Target, calmodulin from Eimeriorina (the sequence may be one domain of it): MASTARLREAFALFDRDGDGELTASEALLALRSTGVVVSSEESDGMPASMSWEQFEGWVSKKMSGANPEADLIKSFKVFDTKGDGTLSTDELTQVIKTLGDLLTDDEVDKMIQDADPNKTGRINYAQFVKVLLSN
Starting binder, 66 residues: SDLETLIEKLEELDEIAEEIIELIKEGADEEEVKEKVKDFIKLNAAISIGLAMRLWYEIKKLRRRQ

Backbone model:
Amino acid sequence: MASTARLREAFALFDRDGDGELTASEALLALRSTGVVVSSEESDGMPASMSWEQFEGWVSKKMSGANPEADLIKSFKVFDTKGDGTLSTDELTQVIKTLGDLLTDDEVDKMIQDADPNKTGRINYAQFVKVLLSN
Amino acid sequence: SDLETLIEKLEELDEIAEEIIELIKEGADEEEVKEKVKDFIKLNAAISIGLAMRLWYEIKKLRRRQ
């Protein structure tokens, strides 16, 4: 389960106007950034606006059985066509590019340096998920 | 703007889901349905990966500034 500190950072990231409340769309993004899978039924039941306390309470109720590490590994596995537990750095870059300019090329390069410090050109995504979900 | 782009990607995901439901209701070929399901799975996985990377990078930036 994501730590309260990490969840609060996610809340702050998506509270773009800084008013202490997230819209349903912002809350969905904040929740998913912690590695949680959210069903369409769960997203349909989200309040239109949430304070931090409402968001924390909603997440606590919904995430009691969640395994964000396993769920995020499954997401990487979608792109692992060889089934060898790795992605090339080019493959990861292409995955991020499907989201437009979410991260700049420089930002992706820096993250890849952390994920592939020996510059092998391959990323062990189970290990990378542990990095992504750490504080 | 990048947050708006992500919200648009969530909307795109919902649209693909609606297309899948419509194809099934229309009795579309199984392979056509499978192709749309693959589109949904890939976009959904990409969103999860990108969001986790964005949060991790933002936390690193905040900690370096403090």
């Amino acid at each position: 389960m994501a730590s309260t500190a990490r969840l609060r950072e996610a809340f702050a990231l998506f509270d773009r106007d800084g008013d202490g409340e997230l819209t349903a769309s912002e809350a969905l993004l904040a929740l998913r950034s912690t590695g949680v899978v959210v069903s369409s039924e769960e997203s349909d039941g989200m309040p239109a606006s949430m304070s931090w306390e409402q968001f924390e309470g909603w997440v606590s109720k919904k995430m009691s059985g969640a395994n964000p590490e396993a769920d995020l590994i499954k997401s990487f596995k979608v792109f692992d066509t060889k089934g060898d537990g790795t992605l090339s750095t080019d493959e990861l870059t292409q995955v991020i590019k499907t989201l437009g300019d979410l991260l700049t090329d420089d930002e992706v390069d820096k993250m890849i340096q952390d994920a592939d410090p020996n510059k092998t050109g391959r990323i062990n995504y189970a290990q990378f998920v542990k990095v992504l979900l750490s504080n | 703007s990048d947050l708006e782009t992500l919200i648009e990607k969530l909307e795109e995901l919902d649209e693909i889901a609606e297309e899948i439901i419509e194809l099934i209701k229309e009795g579309a070929d199984e392979e056509e349905v499978k192709e749309k399901v693959k589109d949904f799975i890939k976009l959904n996985a990409a969103i999860s990966i990108g969001l986790a990377m964005r949060l991790w990078y933002e936390i690193k930036k905040l900690r370096r500034r403090q």

Every effect on binding described here, like every structure, comes from a computer model's prediction, not from a laboratory measurement.

## K42H, A45G and R54K

Three changes fall along the binder's second helix: K42H, A45G and R54K. Does the starting design, which is the first current lead, gain from them?

The variant comes out behind in the prediction, so the lead stays. The binder's A45 packs on the target's S75, V78 and F79, while G45 only grazes S75 and F79. H42 still packs on F79 and adds V78, and K54 even gains a salt bridge with the target's E107. Contacts from N44, I47 and S48 to the target's R32 are lost. The thinner hydrophobic contact at position 45 may contribute, but the three changes can't be separated.

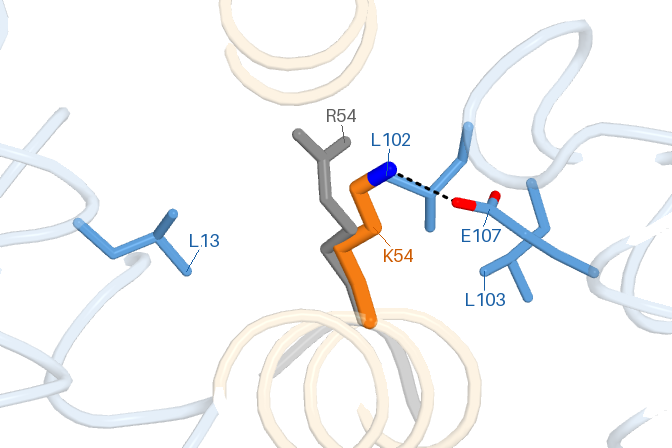
Close-up of R54K on the binder, with the old side chain gray, the new one orange and the target's L13, L102, L103 and E107 blue. Dashes in these pictures mark polar contacts in a single prediction; only those that persist from model to model count as bonds in the text.

## A46M, I49L and A52F

Now the second helix takes bulkier or reshaped side chains: A46M, I49L and A52F. Is there room for them?

Far behind is where this variant comes out in the prediction, and the lead is unchanged. In the lead, I49 packs on the target's S75, F76 and F79, A52 packs on L72, and A46 has only light contacts. The model settles on no reliable placement for the new version, so its contacts can't be read. Added bulk at 46 and 52 may be hard to fit, though that is only an inference.

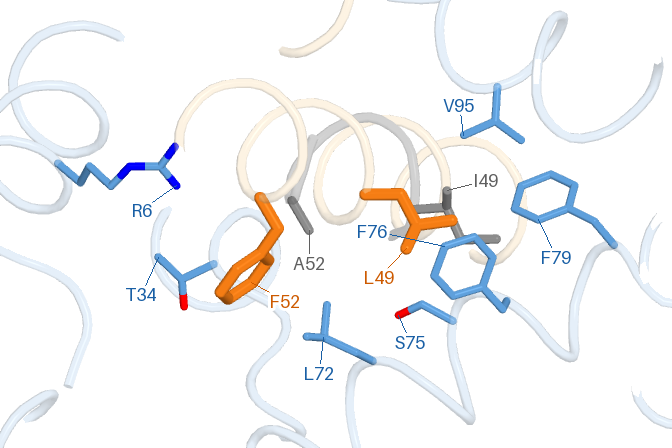
Close-up of I49L and A52F on the binder, with the target's R6, T34, L72, S75, F76, F79 and V95.

## D2P, K60R and R65S

What happens when the changes move toward the binder's ends, with D2P at the start of the first helix, K60R late in the second and R65S in the tail?

The prediction puts this variant about level with the current lead, which is kept. P2 packs on the target's D101, where D2 had only light contacts with D101 and L102. R60 keeps the salt bridge that K60 makes with the target's D114, as expected when one positive side chain replaces another. Position 65 has no steady contact with the target before or after.

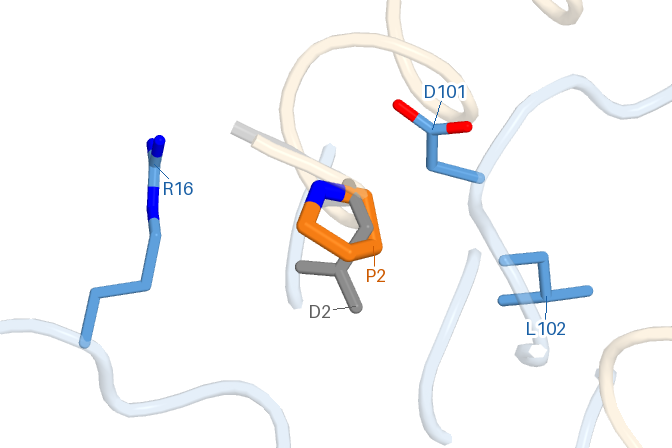
Close-up of D2P on the binder, with the target's R16, D101 and L102.

## N44Q, G50L and L55H

Suppose the second helix carries N44Q, G50L and L55H together. Can extra bulk at 50 offset the other two changes?

It doesn't appear to: the variant comes out far behind in the prediction, and the lead stands. N44 hydrogen-bonds to the target's R32 through both its backbone and its side chain, and Q44 loses both bonds. L55 packs on the target's R6, E9, A10, L13 and S33, but H55 holds no steady contact. L50 does gain packing on I96, L99, L102 and L103, yet the whole binder shifts. Swapping a greasy side chain for a more polar one at 55 may hurt, but no single change can be blamed.

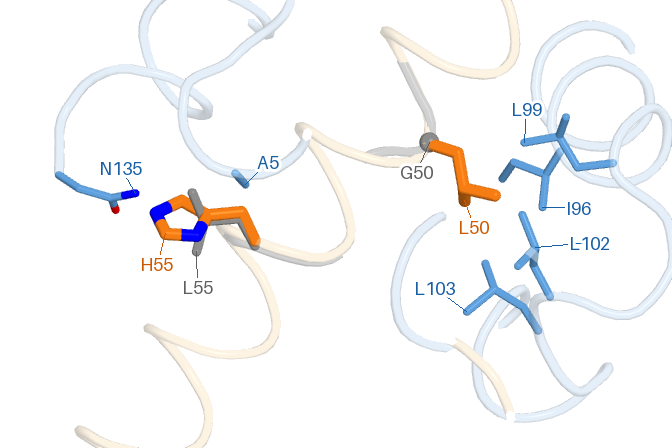
Close-up of L55H and G50L, with the old binder laid onto the new pose and the target's A5, I96, L99, L102, L103 and N135.

## L10K and L55V

Here one change lands on each helix: L10K on the first and L55V on the second. Will a charge and a smaller hydrophobic side chain do?

Predicted binding comes out behind the current lead, which remains in place. L10 packs on the target's L28 and L29, whereas K10 only brushes R32. V55 keeps L13 and S33 and picks up F14, but gives up R6, E9 and A10. A likely reason is that a charged side chain suits a leucine-lined spot poorly, though the smaller V55 could matter as well.

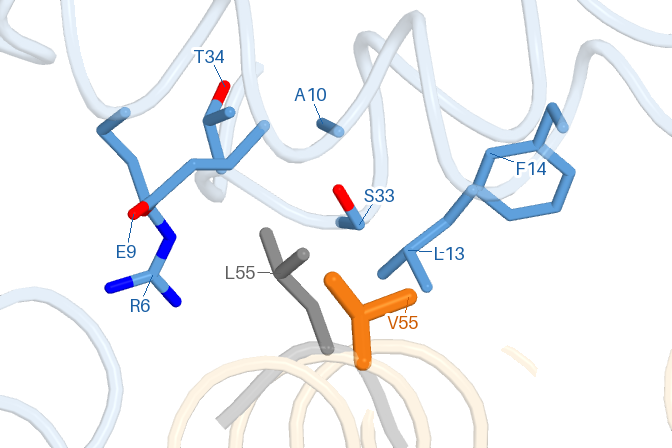
Close-up of L55V on the binder, with the target's R6, E9, A10, L13, F14, S33 and T34.

## M53N and E58M

M53N puts a polar side chain in the middle of the second helix, and E58M puts a hydrophobic one further along. How does the pair fare?

This variant, too, comes out behind in the prediction, leaving the lead as it was. M53 packs on five of the target's hydrophobic residues: L92, I96, M111, F128 and L132. N53 keeps only M111 and L132. M58 packs on the target's L13 just as E58 does. The loss probably traces to the short, polar N53 in a greasy pocket, although the pair was not split.

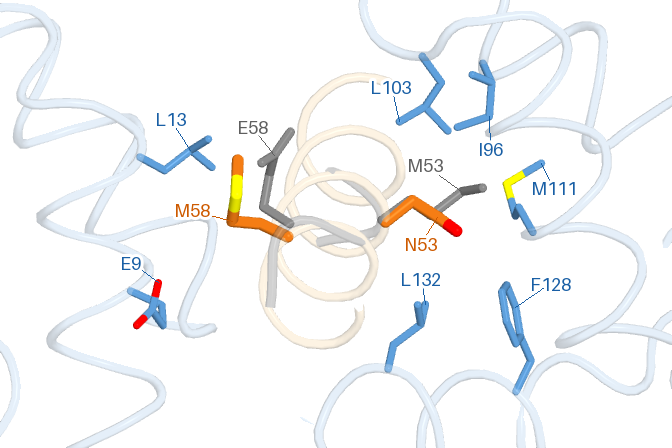
Close-up of M53N and E58M on the binder, with the target's E9, L13, I96, L103, M111, F128 and L132.

## K42N and L55K

Could position 55 take a long, positively charged side chain? This variant pairs L55K with K42N, both on the second helix.

In the prediction it comes out behind, and the lead doesn't change. K55 keeps packing on the target's S33 but loses E9, A10 and L13, and its charge sits close to the like charge of the target's R6. N42 only skims V78 and F79, where K42 packs on F79. Repulsion between K55 and R6 is a plausible cost, with N42's weaker contact a possible second one.

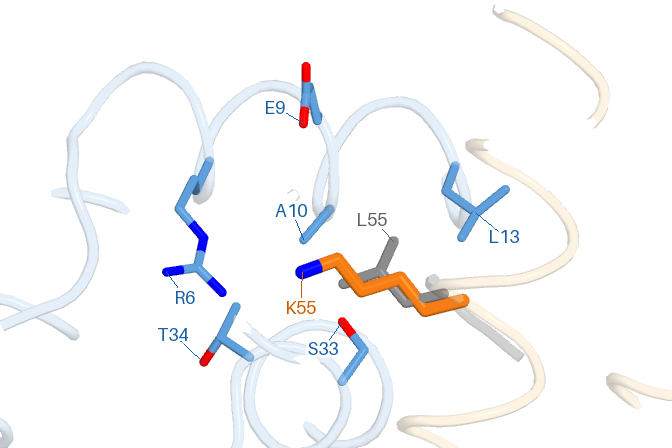
Close-up of L55K on the binder, with the target's R6, E9, A10, L13, S33 and T34.

## I41L and I59N

I41L is a subtle swap between isomers, while I59N replaces a hydrophobic side chain with a polar one near the end of the second helix. Does the lead notice?

Yes: the variant comes out behind in the prediction and the lead is retained. L41 makes only light contact with the target's V78, on which I41 packs. N59 still packs on the target's E9 and adds a hydrogen bond to it. The contacts offer little to explain the drop beyond the looser fit at 41.

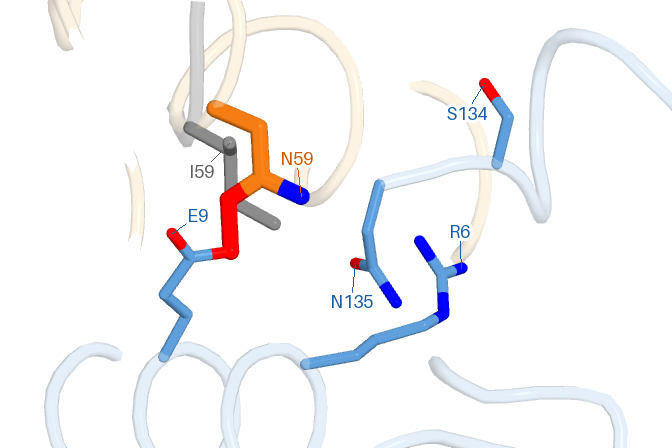
Close-up of I59N on the binder, with the target's R6, E9, S134 and N135.

## I41M and L51N

What if position 41 becomes a flexible methionine, I41M, while L51N brings a polar side chain to the middle of the same helix?

The current lead holds, because this variant comes out behind it in the prediction. M41 merely touches the target's V78. L51 packs on F14, L29, R32 and S33; N51 keeps S33 and gains a hydrogen bond to the backbone of L29. Contacts from the binder's N44 and I47 to the target's R32 also fade. One new hydrogen bond may not repay the lost hydrophobic packing.

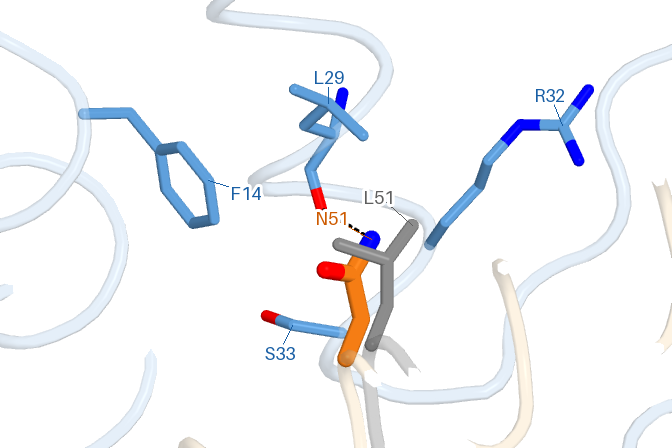
Close-up of L51N on the binder, with the target's F14, L29, R32 and S33.

## A45Q, L55M and R63W

A45Q, L55M and R63W all enlarge or reshape side chains on the second helix. Do larger side chains mean better predicted binding?

Not here, as the variant comes out far behind in the prediction and the lead survives. Q45 keeps all of A45's packing and adds a hydrogen bond to the target's S75. M55 keeps R6, E9 and A10 but loses L13 and S33. W63 still packs on N135 but loses R63's hydrogen bond to that residue's backbone. These modest losses don't fully account for so large a drop.

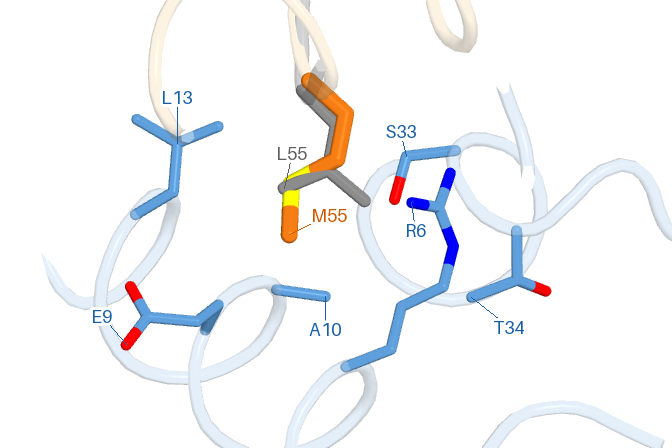
Close-up of L55M on the binder, with the target's R6, E9, A10, L13, S33 and T34.

## A46D and R63K

Would a negative charge be welcome on the second helix at A46D, if R63K keeps a positive one near its end?

The variant comes out far behind in the prediction, and the lead carries on. D46 packs on the target's T98, where A46 has light contacts with F79, V95, T98 and L99. K63 only grazes N135, losing the packing and the backbone hydrogen bond of R63. A charge placed near hydrophobic target residues is one likely cost, but the change at 63 came with it.

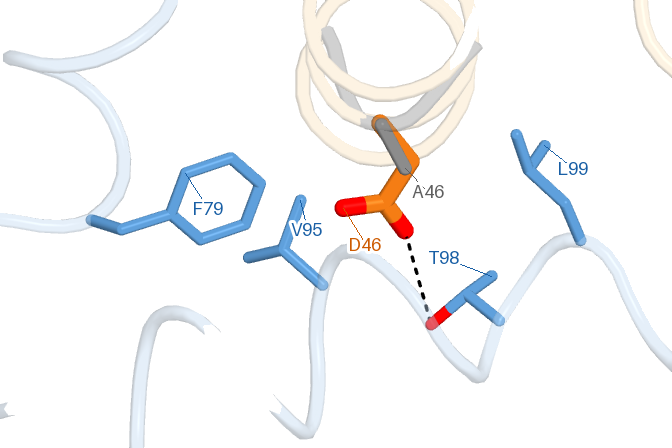
Close-up of A46D on the binder, with the target's F79, V95, T98 and L99.

## I41Y and I47E

I47E offers a negative charge to the target's positive R32, and I41Y adds an aromatic ring one helical stretch earlier. Is the new attraction enough?

It is not enough in the prediction, where the variant comes out far behind and the lead remains. E47 does form a salt bridge with R32, on which I47 packs. Yet both hydrogen bonds from the binder's N44 to R32 disappear, and Y41 only lightly meets V78. The new bridge may simply replace good contacts with R32 instead of adding to them.

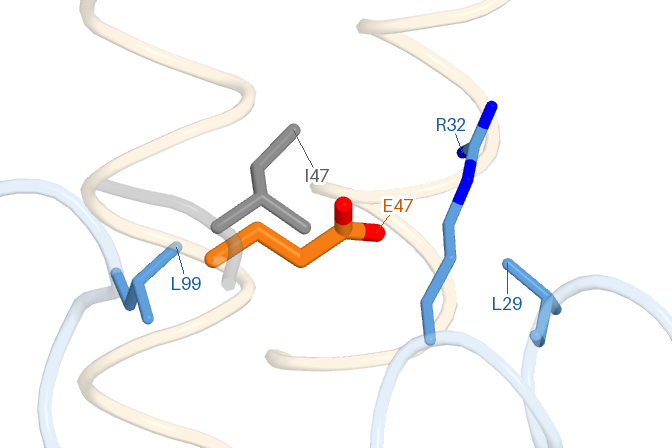
Close-up of I47E on the binder, with the target's L29, R32 and L99.

## D2N and E58I

Two charged side chains become neutral in this variant, D2N on the first helix and E58I on the second. Does losing those charges matter?

Hardly: the variant finishes about even with the current lead in the prediction, so the lead is kept. N2 packs on the target's L102, which D2 only touches lightly. I58 packs on the target's L13 just as E58 does. Neither negative charge had a salt bridge with the target, which fits the small effect.

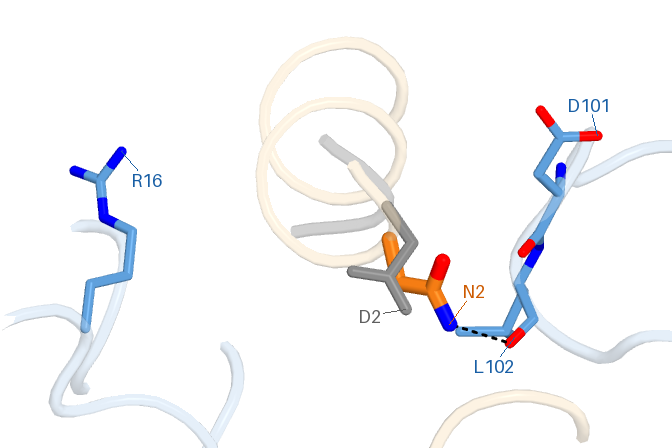
Close-up of D2N on the binder, with the target's R16, D101 and L102.

## I49L and E58D

How finely does the interface read shape? I49L rearranges a hydrophobic side chain and E58D shortens an acidic one.

Even these mild changes come out behind in the prediction, and the lead stays. L49 packs on S75, F76 and F79, exactly as I49 does, and D58 still packs on the target's L13. The differences lie nearby: the binder's M53 loses L92 and F128 while gaining F76, and W56 gains contacts with N135. Slight repacking around 49 is a possible cause, but the direct contacts don't explain the result.

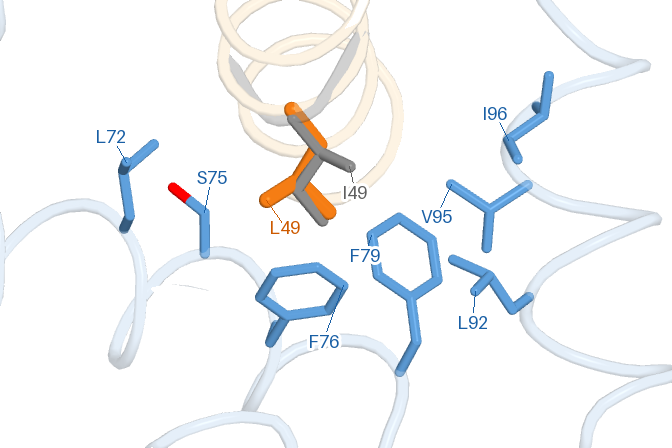
Close-up of I49L on the binder, with the target's L72, S75, F76, F79, L92, V95 and I96.

## L13Q and W56Y

Can W56Y trade one aromatic ring for another on the second helix, alongside L13Q on the first?

It can at little predicted cost: the variant comes out about the same as the current lead, which is not replaced. Y56 still packs on the target's M111, V131 and L132, and swaps packing on D114 for a hydrogen bond to it. The binder's Q13, like L13 before it, has only light contact with R32. Keeping an aromatic ring at 56 probably preserves most of what the tryptophan did.

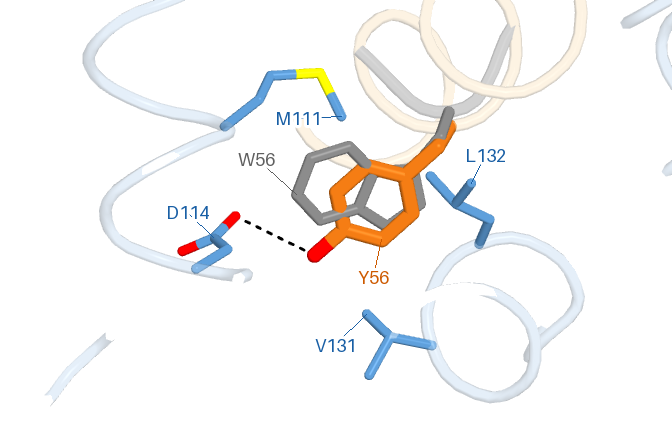
Close-up of W56Y on the binder, with the target's M111, D114, V131 and L132.

## K42R, L55F and W56H

Position 55 now receives an aromatic ring, L55F, together with K42R and W56H on the same helix. What does the trio do?

This variant comes out ahead in the prediction and becomes the current lead, carrying all three changes forward. F55 packs on the same target residues as L55: R6, E9, A10, L13 and S33. R42 keeps its packing on F79. H56 gives up M111 and D114 but gains a hydrogen bond to the backbone of L132. A large hydrophobic ring plausibly suits the site around 55, though the gain belongs to the trio as tested.

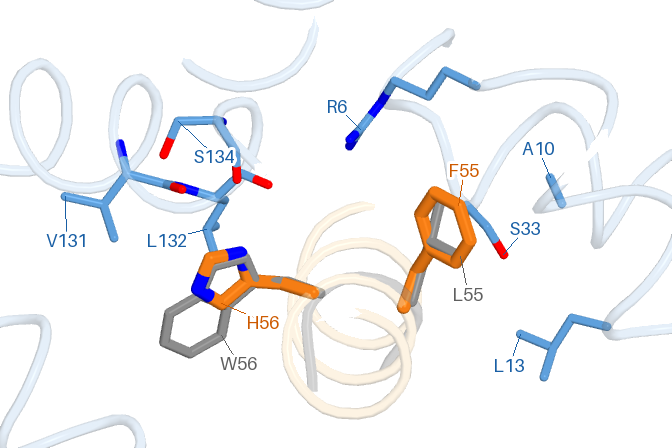
Close-up of L55F and W56H on the binder, with the target's R6, A10, L13, S33, V131, L132 and S134.

## L3T and L43F

Starting from that new lead, L3T trims a side chain on the first helix and L43F enlarges one on the second. Does the pair help?

Again the variant comes out ahead in the prediction, so both changes join the current lead. T3 keeps F14 and R16 but loses E26. F43 packs on the target's T98, where L43 only skimmed L99, and the binder's L6, A46 and I49 gain contacts with F14, T98 and V95. K9's hydrogen bond to the backbone of T98 is lost. The larger ring at 43 may help, but the pair can't be untangled.

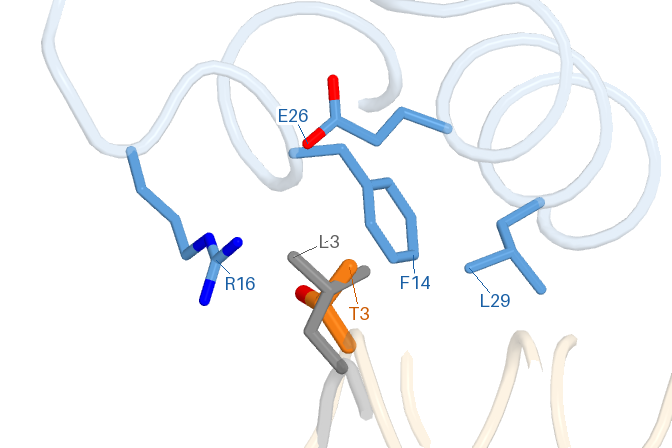
Close-up of L3T on the binder, with the target's F14, R16, E26 and L29.

## The best design

The overall best is this last variant, which also comes out ahead of the starting design in the prediction. It carries L3T, K42R, L43F, L55F and W56H.

Final binder: SDTETLIEKLEELDEIAEEIIELIKEGADEEEVKEKVKDFIRFNAAISIGLAMRFHYEIKKLRRRQ

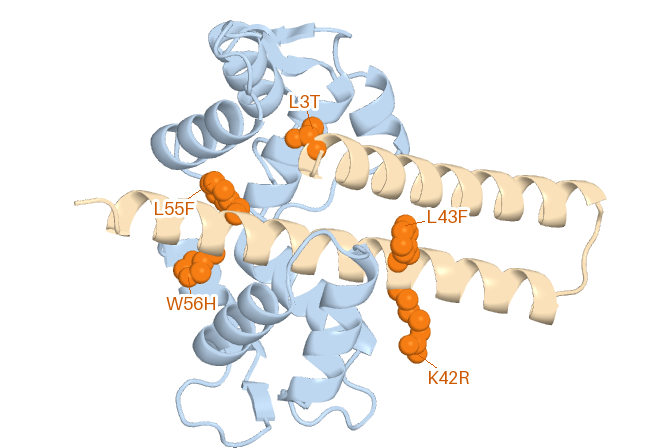
The whole final complex, with the target pale blue, the binder pale orange and the side chains that differ from the start as orange spheres.

## What this target wants from a binder

The predictions favor a second helix that presents a hydrophobic face. M53 is its broadest contact, reaching L92, I96, M111, F128 and L132 on the target, and is best left hydrophobic. Position 55 favors a large hydrophobic side chain, leucine or phenylalanine; valine, methionine, lysine and histidine all sit in variants that fall behind, always with other changes. Isoleucine looks best at 41 and 49, since even close relatives appear only in losing variants. Leucine is the safer choice at 10 and 51, and small alanines at 45, 46 and 52.

Polar contacts matter in particular places. N44 and S48 serve the target's R32, a positive side chain at 60 pairs with D114, and R63 reaches N135. At 42, lysine or arginine is favored over histidine or asparagine. Position 56 accepts tyrosine at little cost, and histidine within a winning trio. Positions 2, 13 and 65 tolerate the changes tried, as does 58 with isoleucine.

What to avoid is charge or polarity where the target offers hydrophobic residues, a positive charge near the target's R6, and new bulk at tight spots along the second helix. A new salt bridge or hydrogen bond doesn't guarantee a gain if established contacts are lost. Since most changes were tested in groups, these are leanings to test one at a time, not settled rules.